The target is a DUF982 domain-containing protein from Rhizobium, possibly a single domain of it, with the sequence: MPELSPVPIKEISAQIHGVGGYKTVHTVADLAGILMSNNWPKKAGDPFFQRAIAACLTALEVQGQGEKARKAFVDAARKAGITVLPDDAVRH

The starting binder is a nanobody, numbered sequentially along its chain: QVQLQESGGGLVQAGGSLRLSCAASGNLNNLFLMGWYRQAPGKERELVASIIGPRLIHYADSVKGRFTISRDNAKNTVYLQMNSLKPEDTAVYYCAADDELNVRNGKINFNDLEYWGQGTQVTVSS

Modelled complex:
């Protein structure tokens, strides 16, 4: 079995499967999986992607800092045109 | 399509050292996860060491402090330096890789990697 324990994050839903196609996740490993999936539109040459995957790897290595990785993921998703909830939800 | 080729296996006395190499060729788009696995006769294949991206390294408890994984991205090669070898390290060693991370239940799944080498025999005599 893999020896990397889950690193929790506040729940996030990323629209990676088209309209209404959200994937809801609760861990940094899940964020890294989304970033490295074939559903992520552009990886090479995108500094937002690079920062997000680096933050995820750091969080997994130190077994903490999940919210820093989550923030970096949100920034990368927004750059890539991927809607994330609740972060992109309409304000008050 | 990616091809993995292991080398460096052989027969060595207990306490000795070997260095395994795994060269990747073909469509080499960002082999993000690379690792070494081993299978002894009559046992299930087990993860020995993995490297994710440029630096996230993980070892099986049975090899910590004795084995070191490293990669040379310029050569698309991953290495396993095996020191202080014991007879229980005898196995066929496989290189494996994937350009994705498969995640189940919030954990990285190190099983069912997409690309596998043919294996190299390591035999440690007492």

All structures and effects described here come from computational prediction, not from measurement.

The first candidate puts phenylalanine in place of Glu100 and valine in place of Phe110, both in the binder's CDR3 loop, and its predicted affinity is lower than that of the starting design. Glu100 originally forms hydrogen bonds with target Asn38, including its backbone, while Phe110 rests against target Pro2. Phenylalanine cannot make those bonds, which may explain the loss, but the candidate has no reliably modelled binding mode and the two effects cannot be separated.

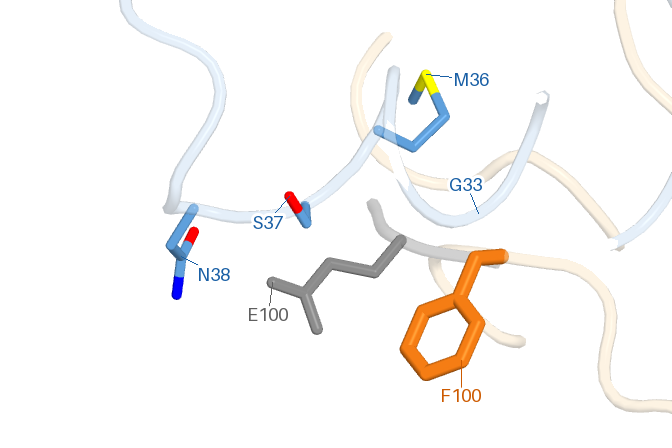
Phenylalanine in place of binder Glu100, with the old side chain in gray, the new one in orange, and target Gly33, Met36, Ser37 and Asn38 in blue. In every panel, a dashed line is a polar contact in that particular model; the text follows the consensus of the predictions, so the two can differ.

Lysine in place of His58 in CDR2, combined with glutamate in place of Leu101 and isoleucine in place of Val103 in CDR3, is predicted to be strongly damaging. In the starting design, His58 grazes target Leu4, Leu101 lies against target Ala32, and Val103 meets target Ala29 and Asp30. The new contacts are uncertain, although burying a charge where leucine meets a nonpolar surface is a plausible cost.

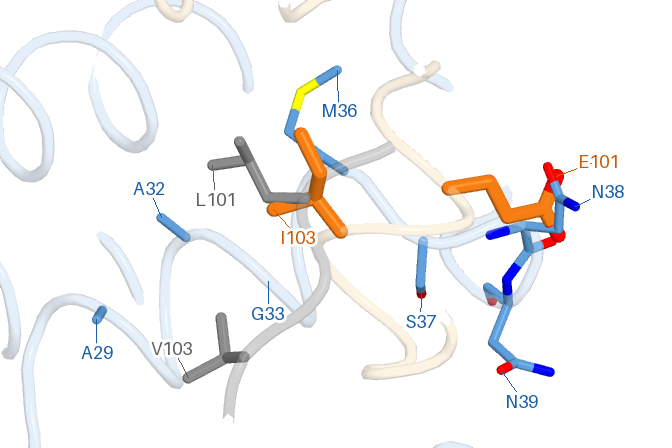
Isoleucine in place of binder Val103 and glutamate in place of Leu101, overlaid on the earlier pose near target Ala29, Ala32 and Met36.

With lysine in place of Arg55 in CDR2, the predicted effect is neutral. Arginine makes a hydrogen bond to target Thr58 and a salt bridge with target Glu61. Lysine loses the bridge but keeps the hydrogen bond and leans on target Leu57, while binder Glu100 gains contact with target Ser37. These changes may offset one another, and the starting design remains the best design so far.

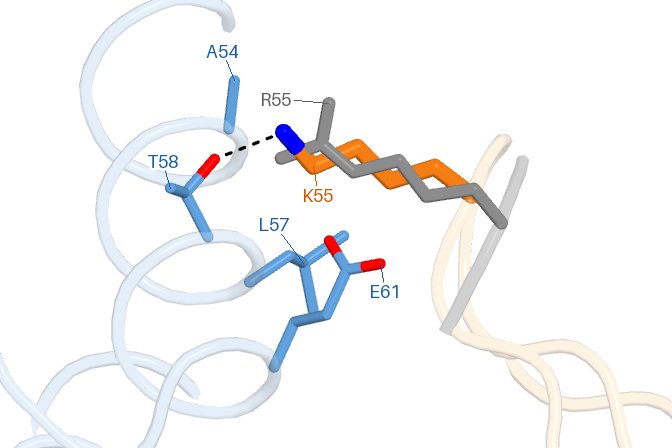
Lysine in place of binder Arg55, beside target Ala54, Leu57, Thr58 and Glu61.

A candidate with glycine in place of Arg55 and asparagine in place of Val103 is expected to be a weaker binder. Glycine removes the side chain that reaches target Thr58 and Glu61, and asparagine puts a polar amide where valine meets target Ala29 and Asp30. Either could be responsible, and the modelled complex is too uncertain to say more.

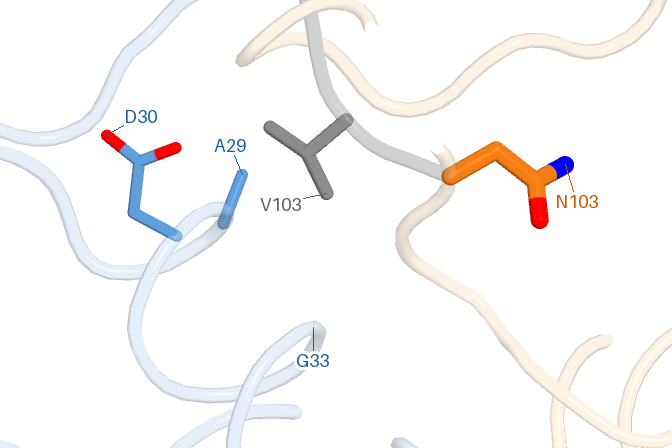
Asparagine in place of binder Val103, superimposed on the earlier pose with target Ala29, Asp30 and Gly33.

Arginine in place of Lys107 in CDR3 is predicted to be advantageous. Both residues lie against target Pro6, but arginine also forms a salt bridge with target Glu3. Since the charge is unchanged, the gain probably reflects the longer reach and broader hydrogen-bonding edge of the guanidinium group. This candidate becomes the best design so far, and Arg107 is carried forward.

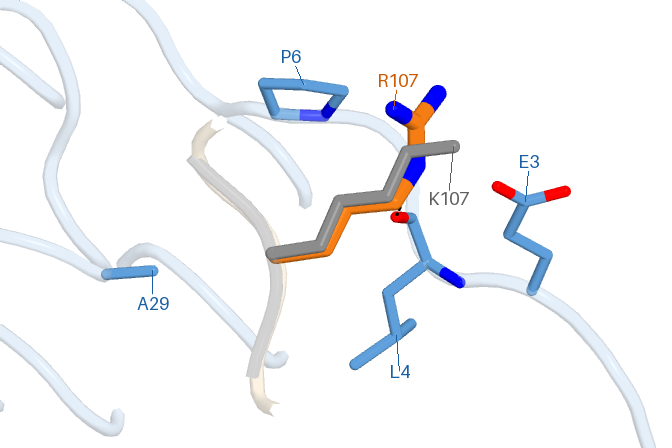
Arginine in place of binder Lys107, with target Glu3, Leu4, Pro6 and Ala29.

When the binder takes arginine in place of Ser50 in CDR2 and arginine in place of Gly106 in CDR3, predicted affinity is much lower. Ser50 has no consistent contact, whereas Gly106 sits just within reach of target Pro6, Thr27, Ala29 and Asp30. No dependable complex emerges. A glycine so near the surface may leave no room for arginine, though position 50 could also contribute.

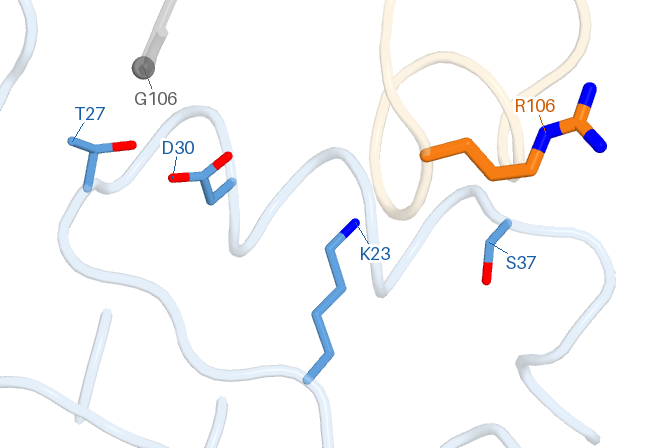
Arginine in place of binder Gly106, laid onto the earlier pose near target Lys23, Thr27, Asp30 and Ser37.

Tryptophan in place of His58, together with valine in place of Asn105 in CDR3, is predicted to be highly deleterious. These binder residues originally only brush the target, His58 at Leu4 and Asn105 at Pro6. Such light contacts do not explain so large a loss, and the candidate cannot be placed on the target with confidence.

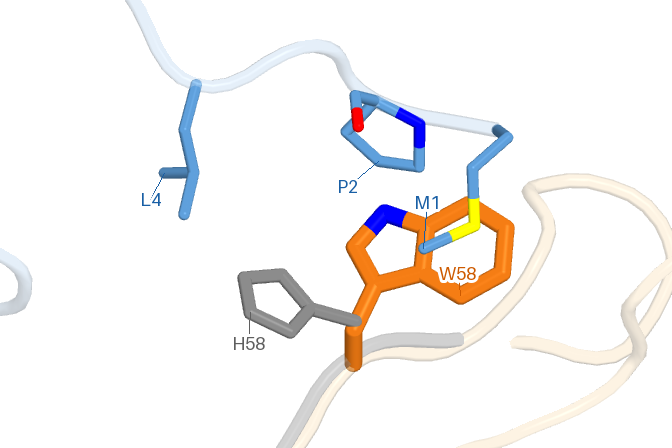
Tryptophan in place of binder His58, overlaid on the earlier pose beside target Met1, Pro2 and Leu4.

Another candidate carries tyrosine in place of Glu100 and tyrosine in place of Ile108, both in CDR3, and is expected to be a far weaker binder. Glu100 touches target Ser37 and hydrogen-bonds to target Asn38, while Ile108 makes glancing contact with target Ala29 and Leu60. Where the rings would settle is unresolved, but lost polar bonds and crowding are both reasonable suspects.

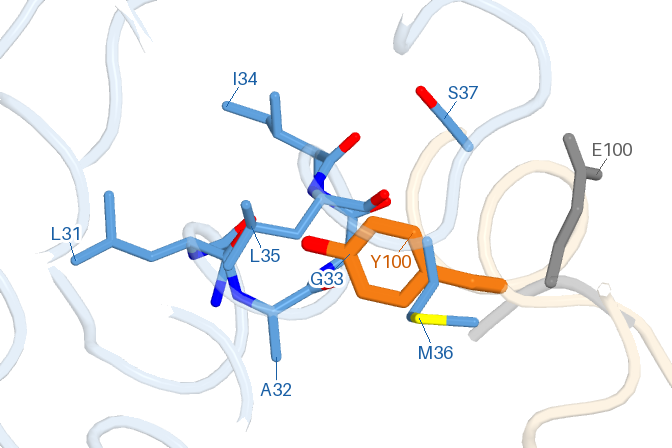
Tyrosine in place of binder Glu100, superimposed on the earlier pose along target Asp30 to Ser37.

Serine in place of Phe32 in CDR1 is predicted to be tolerated, with little change either way. The ring covers a hydrophobic patch formed by target Met36, Ile53 and Leu57, whereas serine scarcely reaches Met36. The neighbouring binder residue Leu31 now meets target Ile53 and may compensate. The substitution is not retained.

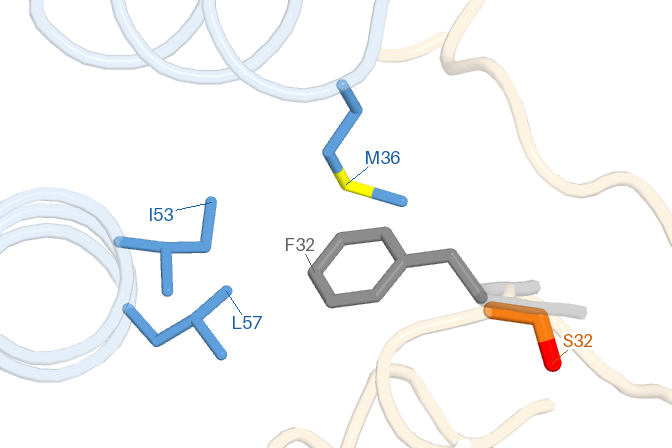
Serine in place of binder Phe32, facing target Met36, Ile53 and Leu57.

For proline in place of Leu56 in CDR2 and leucine in place of Gly106, the prediction is a sharply lower affinity. Binder Leu56 normally nestles against Leu60 and Glu61 on a target helix, and binder Gly106 skims the target around Thr27. The candidate has no trustworthy pose. Proline may distort CDR2, leucine may crowd the CDR3 contact, or both may happen.

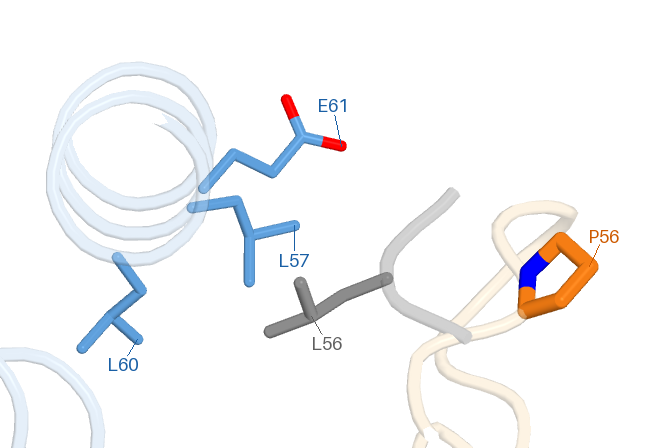
Proline in place of binder Leu56, laid onto the earlier pose with target Leu57, Leu60 and Glu61.

Leucine in place of binder Phe110 leaves predicted affinity about the same. In the best design so far, Phe110 has no persistent contact with the target. Leucine settles against target Pro2, and binder Leu56 picks up target Leu4, but this extra nonpolar contact brings no evident benefit, so phenylalanine stays.

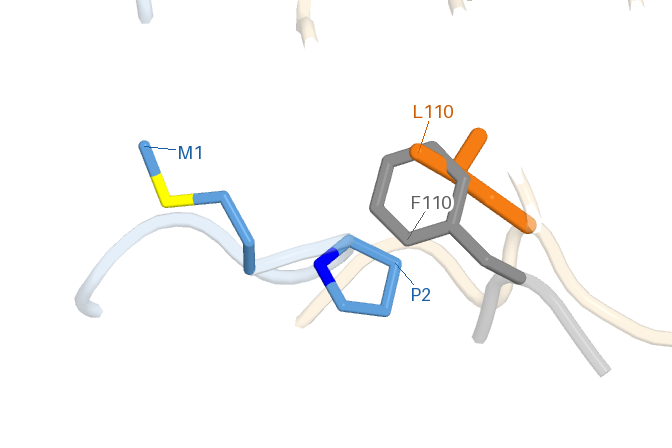
Leucine in place of binder Phe110, next to target Met1 and Pro2.

Phenylalanine in place of Leu31 in CDR1, with phenylalanine in place of Gly53 and isoleucine in place of His58 in CDR2, is predicted to be beneficial. Where histidine only grazes target Leu4, Ile58 fits against both Pro2 and Leu4, a nonpolar pair that suits an aliphatic side chain. Phe53 adds light contact with target Met36, Ile53 and Leu57, while position 31 stays unengaged. Binder Phe32 shifts from target Ile53 and Leu57 to target Lys43 and Phe49, and binder Ile52 gains target Met36. No single substitution can be credited, and all three pass into the new best design so far.

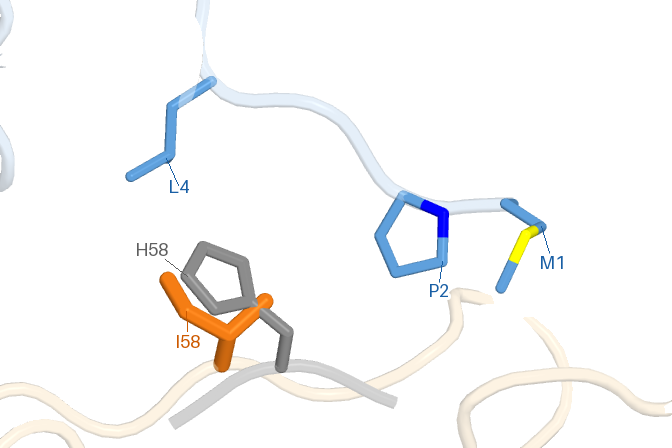
Isoleucine in place of binder His58, with target Met1, Pro2 and Leu4.

Asparagine in place of Phe32 and serine in place of Asn111 in CDR3 are together predicted to be neutral. Phe32 contacts target Met36, Lys43 and Phe49, but asparagine keeps only a faint touch on Met36, and serine loosens the contact of position 111 with target Met1. Binder Phe31 now engages target Lys43, Phe49 and Gln50, again suggesting that position 31 can cover for its neighbour. Neither substitution is kept.

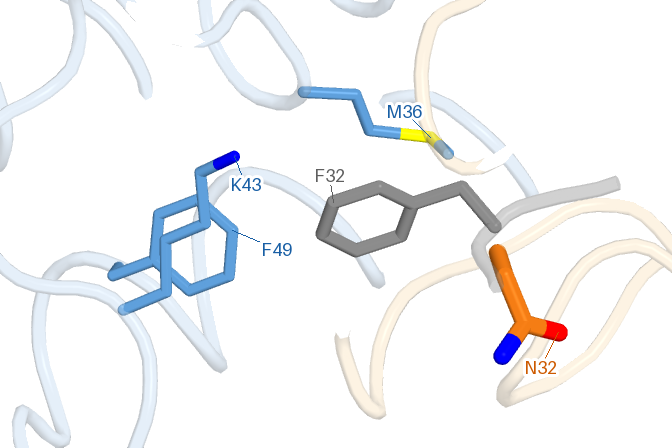
Asparagine in place of binder Phe32, near target Met36, Lys43 and Phe49.

With glycine in place of Phe53 and lysine in place of Ile57, both in CDR2, predicted affinity is lower. Glycine retains only a marginal contact with target Leu57, and binder position 57 has no stable contact before or after. Binder Phe32 returns from target Lys43 and Phe49 to target Ile53 and Leu57, and binder Ile52 loses target Met36. This reversal suggests that Phe53 organizes the surrounding packing, although the lysine may carry its own cost.

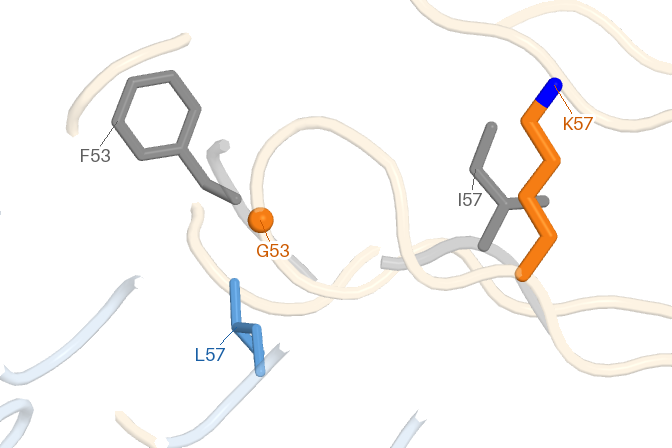
Glycine in place of binder Phe53 and lysine in place of binder Ile57, shown with target Leu57.

Tyrosine in place of binder Gly106, with no other change, is predicted to be severely damaging. Glycine lies close to target Pro6, Thr27, Ala29 and Asp30, and with tyrosine there the binder finds no convincing orientation. Lack of room for a large side chain is the likely reason, and would also fit the earlier candidates with arginine or leucine here.

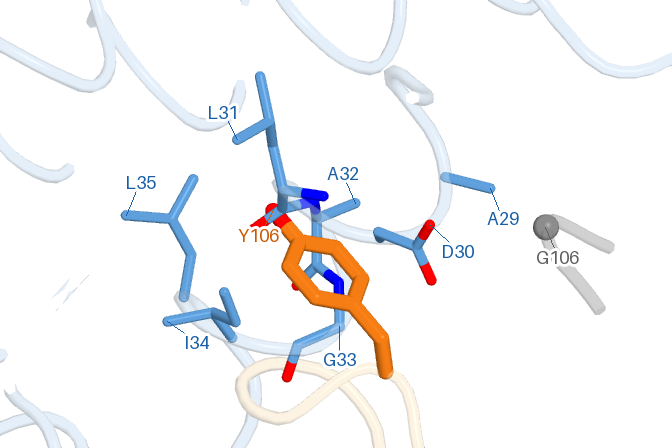
Tyrosine in place of binder Gly106, overlaid on the earlier pose along target Ala29 to Leu35.

The candidate with tryptophan in place of Leu56 is expected to be a weaker binder. Tryptophan keeps leucine's contacts with target Leu57, Leu60 and Glu61 and also reaches target Leu4. However, binder Ile58 loses that same Leu4, binder Ile52 loses target Met36, and binder Arg55 no longer hydrogen-bonds to target Thr58. The large ring appears to gain contact at its neighbours' expense.

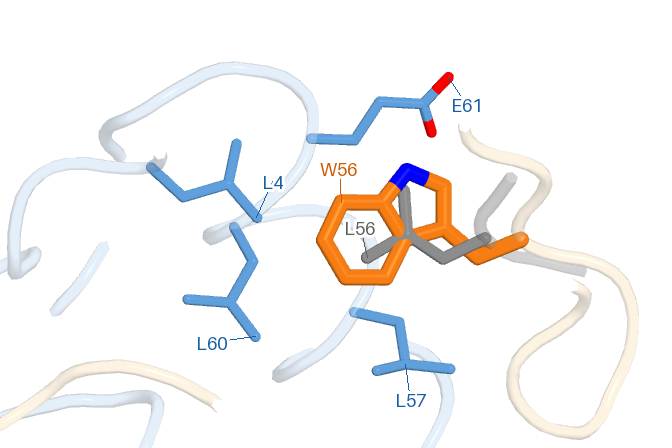
Tryptophan in place of binder Leu56, among target Leu4, Leu57, Leu60 and Glu61.

Giving the binder phenylalanine in place of Leu56, leucine in place of Gly106 and threonine in place of Phe110 is predicted to be strongly deleterious. The substitutions affect, respectively, the packing against target Leu57, Leu60 and Glu61, the close approach around target Thr27, and a slight contact with target Pro2. The resulting geometry is uncertain. Bulk at position 106 could be enough to explain the loss, but it is not isolated here.

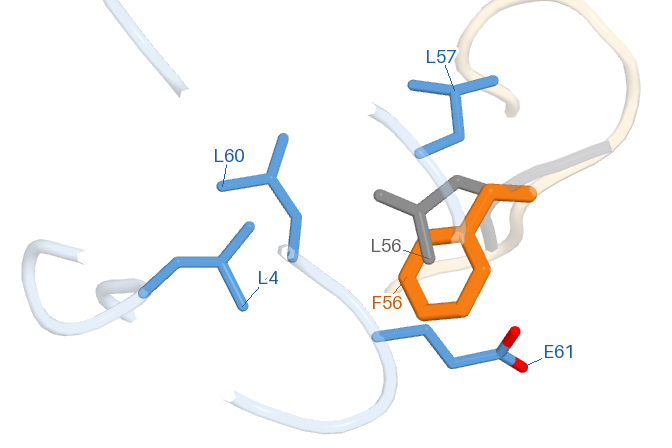
Phenylalanine in place of binder Leu56, superimposed on the earlier pose with target Leu4, Leu57, Leu60 and Glu61.

Arginine in place of binder Glu100 lowers predicted affinity. Glutamate sits against target Ser37 and Asn38 and hydrogen-bonds to the latter, whereas arginine only skirts target Met36 and Asn38. Binder Phe32 also loses target Phe49, and binder Leu56 loses target Leu60. This target loop seems to need a well-placed hydrogen-bond acceptor, which would also fit the earlier results with phenylalanine and tyrosine.

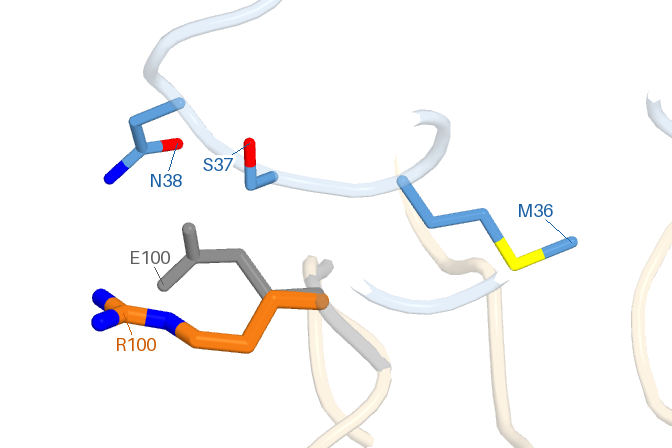
Arginine in place of binder Glu100, beside target Met36, Ser37 and Asn38.

With threonine in place of Val103 and aspartate in place of Asn109, both in CDR3, predicted affinity is higher. Threonine has nearly the shape of valine and keeps its contacts with target Ala29 and Asp30, while adding a hydrogen bond to Asp30. The backbone of binder Gly106 gains a hydrogen bond to target Thr27, although binder Glu100 now bonds to target Asn38 only at its backbone. Position 109 makes no lasting contact with either side chain. Threonine is thus the likelier contributor, though it is not tested alone, and both substitutions are kept.

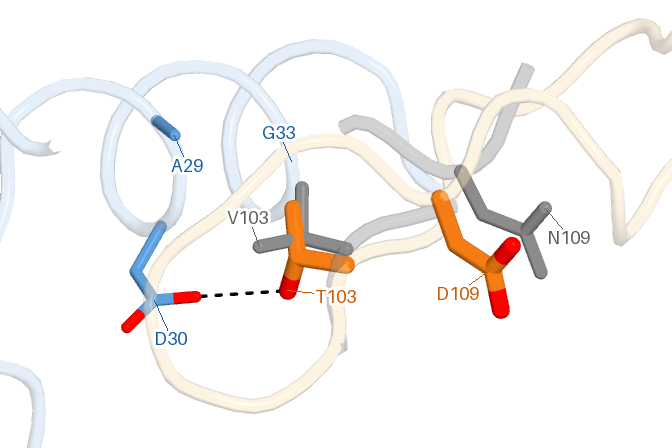
Threonine in place of binder Val103 and aspartate in place of Asn109, with target Ala29, Asp30 and Gly33.

This candidate is the best overall and is expected to be a far stronger binder than the starting design, with a confidently modelled interface. It differs from the start by Phe31, Phe53, Ile58, Thr103, Arg107 and Asp109, and its sequence is: QVQLQESGGGLVQAGGSLRLSCAASGNLNNFFLMGWYRQAPGKERELVASIIFPRLIIYADSVKGRFTISRDNAKNTVYLQMNSLKPEDTAVYYCAADDELNTRNGRIDFNDLEYWGQGTQVTVSS

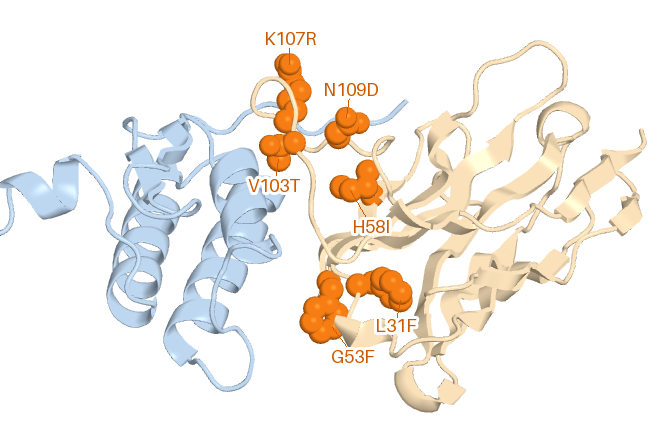
The whole final complex, with the target in pale blue, the binder in pale orange and the side chains that differ from the start as orange spheres.

Against this target, the predictions favor a CDR3 that fits closely and places its polar groups precisely. Glutamate at binder position 100 engages target Asn38, leucine at 101 covers target Ala32, Gly33 and Met36, and a compact hydroxyl-bearing residue at 103 suits target Asp30. Glycine at 106 lets the backbone approach target Thr27. Arginine is preferred to lysine at 107, against target Pro6, although its salt bridge with target Glu3 does not persist in the final model.

In CDR2, the predictions favor mostly nonpolar packing: Ile52 on target Met36, Pro54 on target Leu57, Leu56 on the helix around target Leu60, and Ile58 on target Pro2 and Leu4, with framework Leu47 and Ala60 also meeting Pro2. Ile58 is supported as part of a set with Phe31 and Phe53. Either arginine or lysine serves at binder position 55 to hydrogen-bond with target Thr58. There is also latitude at binder position 32, which accepts small polar residues, and at 110, which accepts leucine.

The clearest things to avoid in the binder are a bulky residue at 106, charge reversal at 100 and tryptophan at 56. Aromatic residues at 100, glutamate at 101, and lysine or tryptophan at 58 are also suspect, though they appear only alongside other substitutions.